The binder, a nanobody, covered a mostly helical surface of a DUF433 domain-containing protein from Cyanobacteriota, where methionines and other nonpolar side chains lay beside a pair of glutamates.

Target sequence: MRLQPISTEYIAIDPGYCFGKPRIAGTRMPVATIAKLYLEMGESLENIVQEYDLSLASVYAAMAYYYDHRQDIDRHTAESEAYVEQIRRNSTPSPLQEKLREIRGE

Starting nanobody: QVQLVESGGGLVQAGGSLRLSCAASGIDIGLLIMAWYRQDPGKQRALVARIFRSGRTNYDDSVKGRFTISRDNAKNTVHLQMNSLKPEDTAVYYCNAPDLMLFLSYWGQGTQVTVSS

In silico complex, binder last:
């Protein structure tokens, strides 16, 4: 008999929101942002929990999800950065604000 | 219409001090990580100092013990105190605020620091 895997409710994806980026459920915090804070910027996971008012379980789930999907998340992050930069260079401030709101899912 | 505006650069003798200021508008820096970068002619911008929301700081090794980044959230400003300046500190210095939710950064116009020997 094999153990049945279970899914966690900590990570959510909405294909129609923020280009389908995975985020901590119930928040706007992208998994990629947790990974950038921890791996690139050297912030501790405990400080991320405190500074962004997140649960410890959610932050660990975000890092687990990141490592399981690292290649896709890093590629999507790079694509998003390029897209936002293109809009910023080519737009007046009002259209830029609207596009940024769309990307944030507001 | 986020703006970051640097000031306080200029010409100074080696061993001297400068205090750079970055005034932010259109955004609350208390919610942000803030940083100072430098750029030498023909090179990419390089991190000098970063301050996290908690007040924790990181410094490039070449400036540790000489430079201090600080924030005044009530005045919405960030500072870089530059002591014991050396000619190799000569560069354009930029204030930076990454927006980690949008994966973009806000930058100031830059302020020139020139250290003469």
């Amino acid at each position: 008999m094999r153990l049945q895997p279970i899914s966690t409710e900590y990570i959510a994806i909405d294909p129609g929101y923020c280009f389908g980026k995975p985020r901590i459920a119930g928040t706007r915090m992208p998994v990629a942002t947790i990974a950038k804070l921890y791996l690139e910027m050297g912030e501790s996971l405990e400080n991320i929990v405190q500074e962004y008012d997140l649960s410890l379980a959610s932050v660990y789930a975000a890092m687990a999800y990141y490592y399981d999907h690292r290649q896709d998340i890093d590629r999507h992050t790079a694509e998003s950065e390029a897209y936002v930069e293109q809009i910023r260079r080519n737009s007046t401030p009002s259209p830029l604000q609207e596009k940024l709101r769309e990307i944030r899912g507001e | 219409q986020v703006q970051l505006v640097e000031s306080g650069g200029g010409l100074v003798q080696a061993g001297g001090s400068l205090r750079l200021s970055c005034a932010a508008s259109g955004i609350d820096i208390g919610l942000l990580i803030m940083a100072w970068y430098r750029q030498d002619p023909g090179k990419q911008r390089a991190l000098v100092a970063r301050i996290f929301r908690s007040g924790r700081t990181n410094y490039d090794d070449s400036v540790k013990g000489r430079f201090t980044i600080s924030r005044d959230n009530a005045k919405n400003t960030v500072h870089l105190q530059m002591n014991s300046l050396k000619p190799e500190d000569t560069a354009v210095y930029y204030c930076n605020a990454p927006d980690l939710m949008l994966f973009l950064s806000y930058w100031g116009q830059g302020t020139q620091v020139t250290v003469s020997s």

Numbering is sequential along each chain, not by an antibody scheme. The nanobody's CDR2 loop faced target Met41, Glu43 and Glu51, while CDR3 lay around target Thr33 and reached Val84. All structures and binding effects here were computed, not measured. Each candidate was built on and compared with the reference, the best design so far.

## Candidate 1: position 98

P98F, in CDR3, improved predicted binding and entered the reference. Proline had only grazed target Met41, whereas phenylalanine packed against it and Lys36. Binder Gln1 also gained contacts, while CDR2 lost hydrogen bonds. The benefit may have come from lifting proline's backbone constraint as much as from adding the ring.

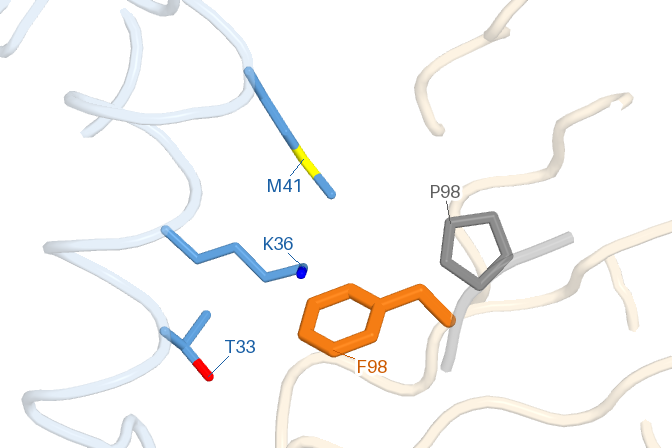
P98F near target Thr33, Lys36 and Met41, with the old side chain gray, the new one orange and target residues blue. In every panel, a dashed line is a polar contact in that particular model; some don't hold up in repeat predictions, and the text doesn't count them.

## Candidate 2: positions 52, 100, 102, 103

F52Y, L100F, L102I and F103E greatly reduced predicted binding, and no reliable pose emerged. Binder Phe103 had rested on target Ala32, Thr33, Lys36 and Thr77. A charge there may have been costly, but its effect was not isolated.

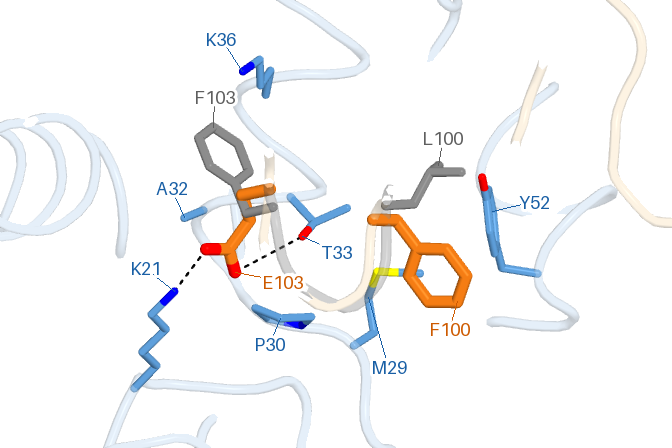
F103E and L100F near target Ala32, Thr33 and Tyr52.

## Candidate 3: position 102

L102W gave a poorer predicted binder. Tryptophan kept leucine's contacts with target Ile103 and Arg104 and added target Leu100. However, the binder's own Leu100 lost its backbone hydrogen bond to target Thr33, suggesting that the bulky ring disturbed CDR3.

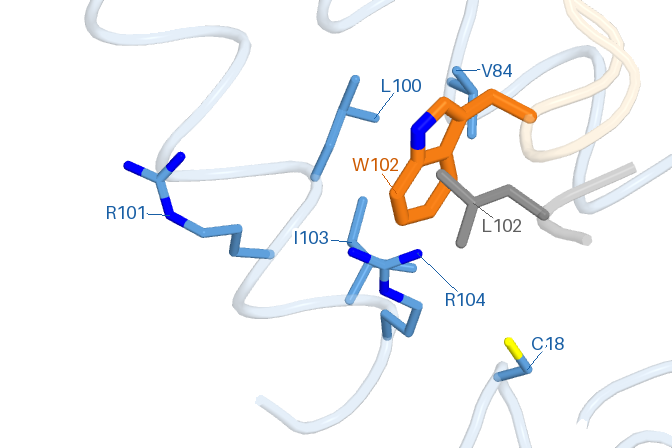
L102W beside target Leu100, Ile103 and Arg104.

## Candidate 4: position 98

F98E left predicted binding about unchanged, so the reference kept Phe98. Glutamate gave up the packing on target Lys36 and scarcely reached Met41, but binder Leu100 picked up both, perhaps compensating.

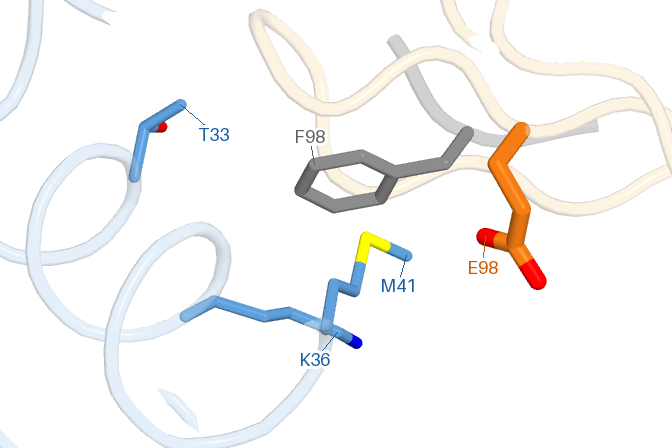
F98E near target Thr33, Lys36 and Met41.

## Candidate 5: positions 52, 56, 103, 104

F52Y, R56K, F103L and L104E were predicted to be severely damaging. Binder Arg56 had formed a salt bridge with target Glu43, and binder Leu104 had touched target Val84, an unlikely partner for glutamate. Without a dependable pose, the cause remained unclear.

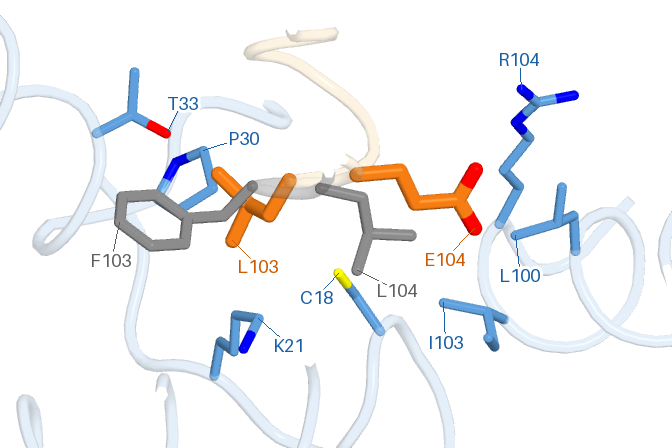
F103L and L104E, overlaid on the reference pose, near target Lys21, Pro30 and Thr33.

## Candidate 6: positions 50, 98

With R50K and F98I, the modelled interaction became far weaker. Both replaced residues had packed against target Met41, so the pair may have undermined that patch, although the new contacts could not be established.

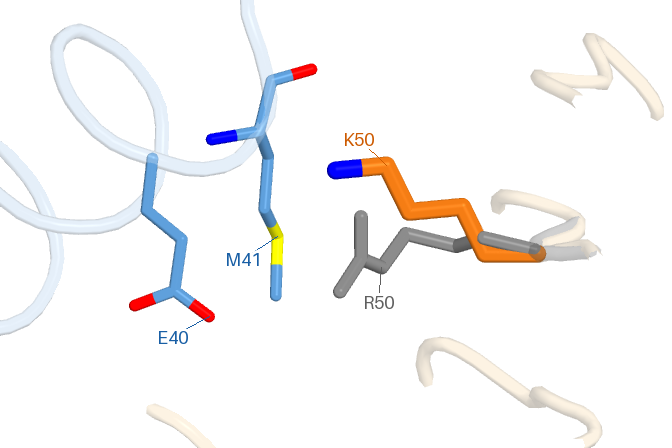
R50K, overlaid on the reference pose, beside target Glu40 and Met41.

## Candidate 7: positions 50, 54, 98, 103

R50E, S54K, F98T and F103Y were predicted to destabilize the complex greatly, leaving its arrangement uncertain. They reversed a charge and removed a ring beside target Met41, added a charge by Glu51 and enlarged a ring near Ala32. No single mutation could be blamed.

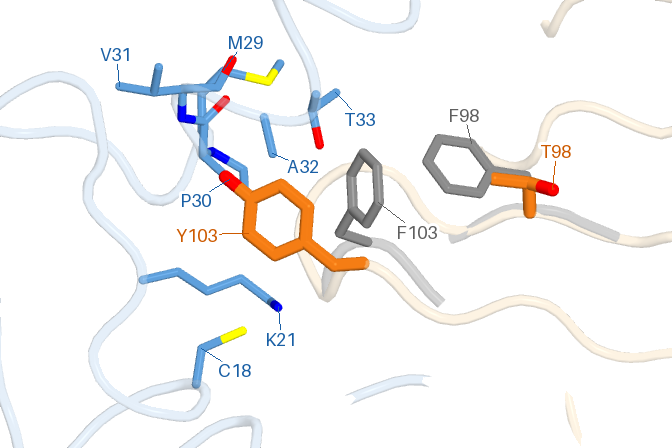
F103Y and F98T, overlaid on the reference pose, near target Pro30, Ala32 and Thr33.

## Candidate 8: positions 33, 102

I33Y and L102F sharply reduced predicted binding. Rings replaced aliphatic side chains that had touched target Met41 from CDR1, and target Ile103 and Arg104 from CDR3. Crowding was plausible, but there was no trustworthy pose to show it.

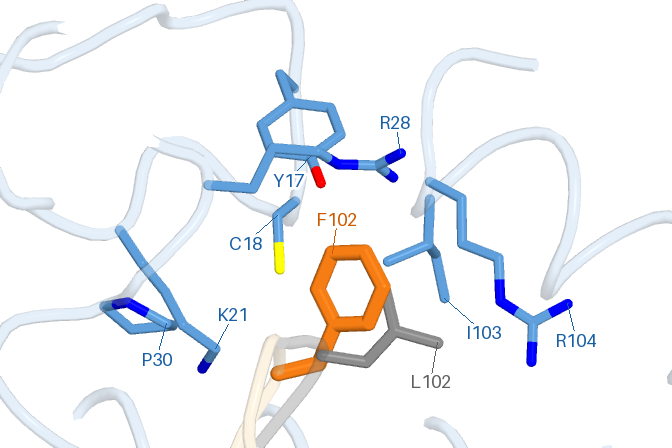
L102F, overlaid on the reference pose, near target Cys18, Ile103 and Arg104.

## Candidate 9: position 52

F52Y alone made a much poorer predicted binder. Phenylalanine had packed against target Met41 and Glu43, while tyrosine kept only Glu43. The pose shifted, and binder Ser54 lost its backbone hydrogen bond to target Glu51. The added hydroxyl apparently fitted badly, which may also have hurt candidates 2 and 5.

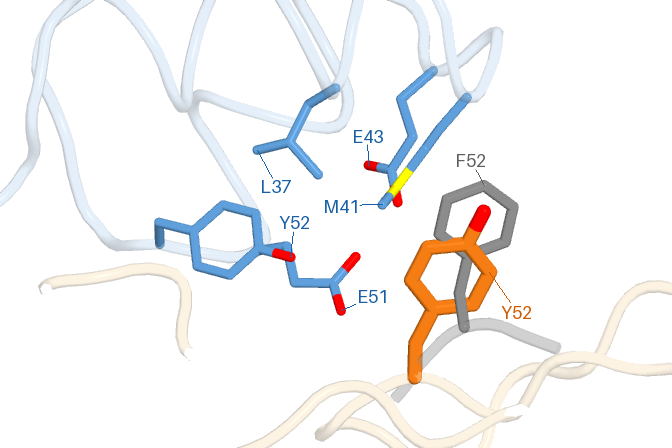
F52Y among target Met41, Glu43 and Glu51.

## Candidate 10: position 58

N58F weakened the modelled interaction. Asparagine had brushed target Met41, but phenylalanine found no stable partner and the nanobody moved. The added nonpolar surface seemed to bring no useful packing.

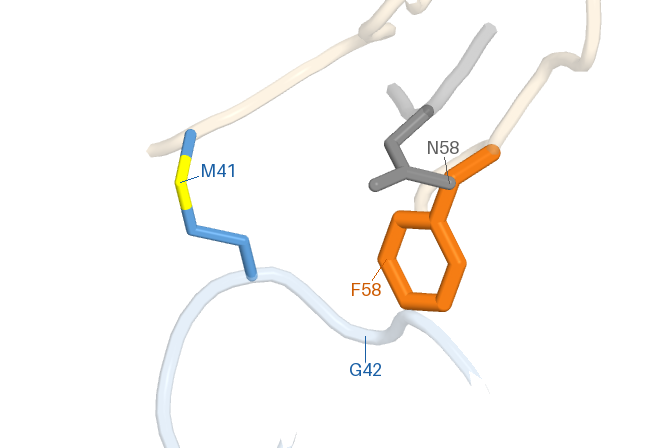
N58F near target Met41 and Gly42.

## Candidate 11: positions 103, 104

F103N and L104I were predicted to be advantageous, and both joined P98F in the reference. Asparagine kept only target Ala32 from phenylalanine's broad footprint, while isoleucine preserved the contact with target Val84. Binder Phe98 now also reached target Thr33. CDR3 may have settled more comfortably, but the contacts did not clearly explain the gain.

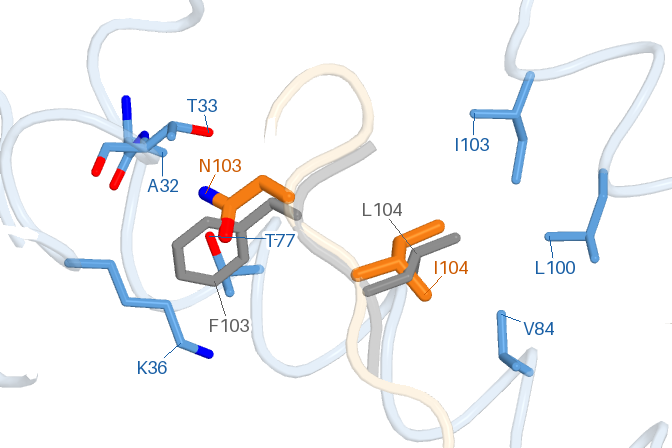
F103N and L104I near target Ala32, Thr33 and Val84.

## Candidate 12: positions 56, 100, 103, 104

R56Q, L100G, N103V and I104H reduced predicted binding. Glutamine hydrogen-bonded to target Asn47 but lacked arginine's salt bridges to Glu43 and Glu51. Glycine kept the backbone bond to target Thr33 but lost leucine's packing on Thr33, Leu37 and Tyr52. These losses probably outweighed the extra contacts made by valine and histidine.

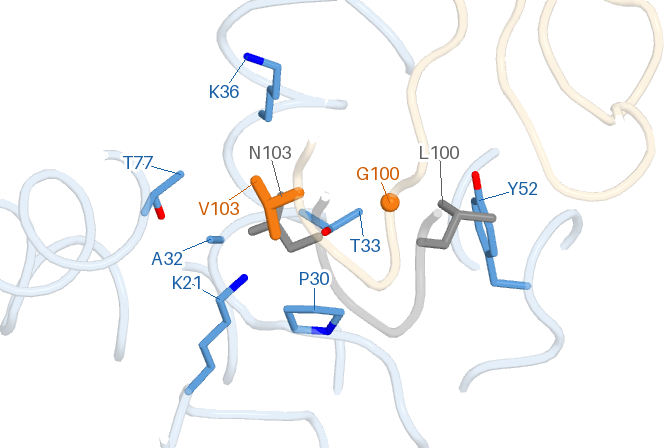
N103V and L100G near target Pro30, Thr33 and Tyr52.

## Candidate 13: positions 53, 98, 103, 106

R53W, F98L, N103D and Y106F yielded a far poorer predicted binder that could not be placed reliably. The old side chains had met target Tyr52, Met41, Ala32 and, faintly, Val84, respectively. With bulk and charge changing together, the cause was unresolved.

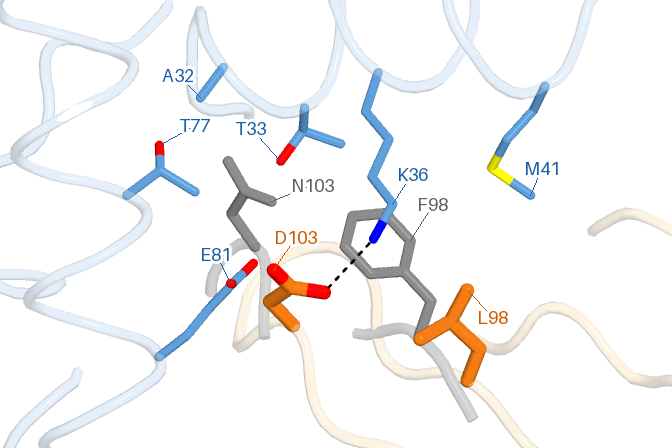
N103D and F98L near target Ala32, Lys36 and Met41.

## Candidate 14: positions 33, 52

I33E with F52Y was predicted to destabilize the complex. In a shifted pose, the tyrosine hydrogen-bonded to target Glu43. The glutamate, however, lost isoleucine's packing on target Met41 and sat close to target Glu51, where the like charges probably repelled.

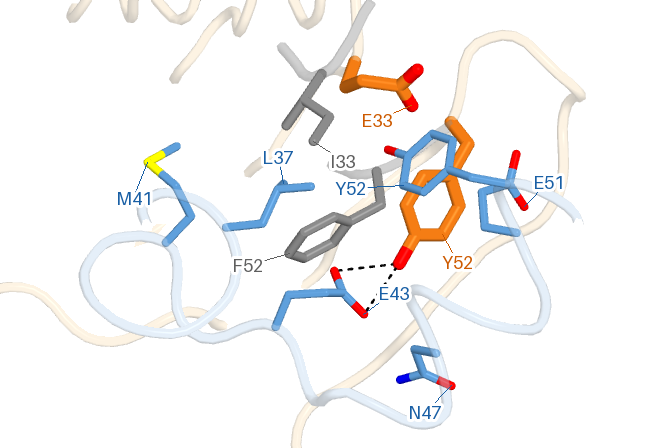
F52Y and I33E among target Met41, Glu43 and Glu51.

## Candidate 15: positions 56, 98

R56K and F98V made the modelled interaction much weaker. Lysine bonded to the backbone of target Gly42 but, despite its charge, reproduced neither of arginine's salt bridges. Valine had no lasting contact where phenylalanine had spanned target Thr33, Lys36 and Met41, and the pose moved. Either loss could have mattered.

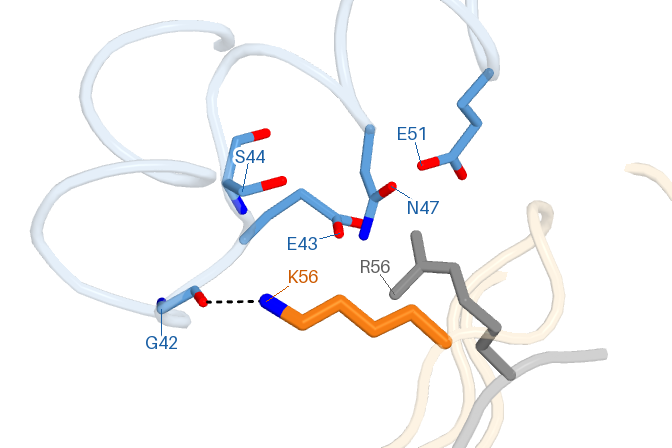
R56K near target Gly42, Glu43, Asn47 and Glu51.

## Candidate 16: positions 50, 58, 100, 106

R50W, N58Y, L100Y and Y106V were predicted to be damaging. Binder Trp50 and Tyr58 both packed against target Met41, and binder Tyr100 reached target Met29 but left Leu37. Meanwhile binder Phe52, Arg53 and Ser54 lost contacts, so the larger rings may have displaced CDR2.

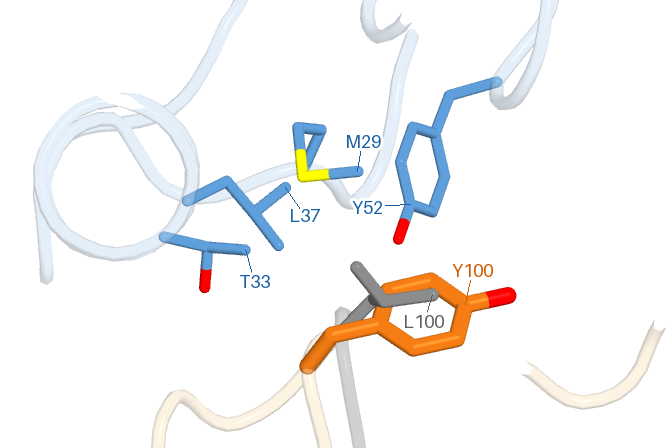
L100Y among target Met29, Thr33, Leu37 and Tyr52.

## Candidate 17: positions 53, 58, 100, 101

R53P, N58V, L100V and M101Y improved predicted binding and were all kept. Binder Val100 exchanged target Leu37 for Met29 while retaining Thr33 and Tyr52. Binder Tyr101, like the methionine before it, lay against target Arg28 and Met29. In CDR2, Pro53 and Val58 made only glancing contact, but Phe52 moved from target Met41 to Glu51, and binder Ser54 added a hydrogen bond to that glutamate. Proline may have stiffened the loop helpfully, though none of these mutations was tested alone.

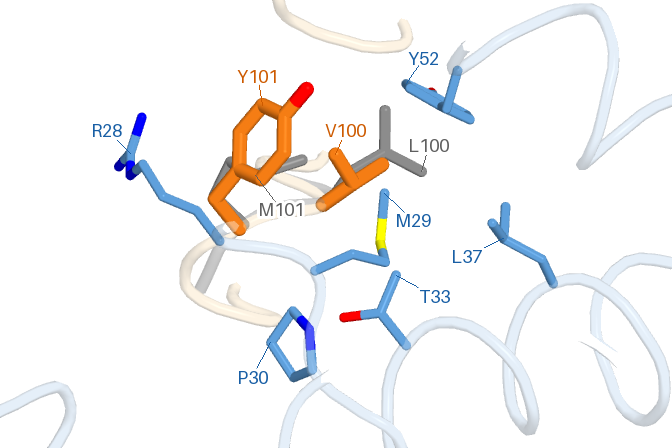
L100V and M101Y near target Arg28, Met29, Thr33 and Tyr52.

## What the target wanted

Candidate 17 was the best design, a far better predicted binder than the start. It carried R53P, N58V, P98F, L100V, M101Y, F103N and L104I.

Final sequence: QVQLVESGGGLVQAGGSLRLSCAASGIDIGLLIMAWYRQDPGKQRALVARIFPSGRTVYDDSVKGRFTISRDNAKNTVHLQMNSLKPEDTAVYYCNAFDVYLNISYWGQGTQVTVSS

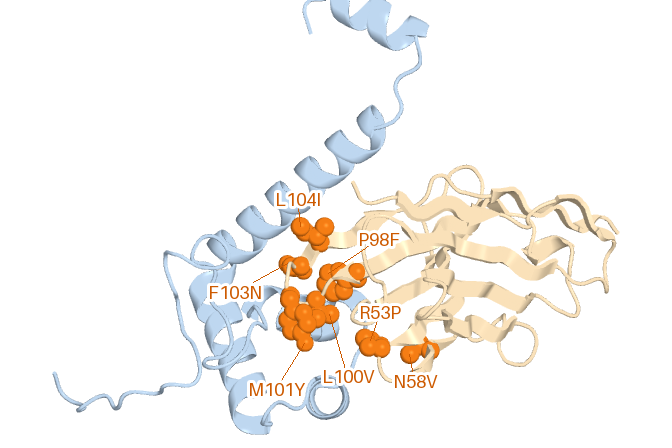
The final complex, with the target pale blue, the binder pale orange and the mutated side chains as orange spheres.

At the acidic patch of target Glu43 and Glu51, the predictions favored binder Arg56 for salt bridges, Ser54 for hydrogen bonds and Phe52 for packing. Target Met41 was covered by binder Ile33, Arg50 and Phe98, although glutamate was tolerated at 98.

In CDR3, they favored a compact aliphatic residue at 100 with its backbone bonded to target Thr33, tyrosine at 101 against target Arg28 and Met29, and a small, neutral asparagine at 103 paired with isoleucine at 104 against target Val84. These preferences came from grouped mutations and were individually less certain.

The predictions argued most directly against tyrosine at binder position 52, phenylalanine at 58 and tryptophan at 102. More tentatively, they disfavored replacing binder Ile33, Arg50 or Arg56, or placing an acid near target Glu51. Larger side chains and extra contacts did not by themselves make a better predicted binder.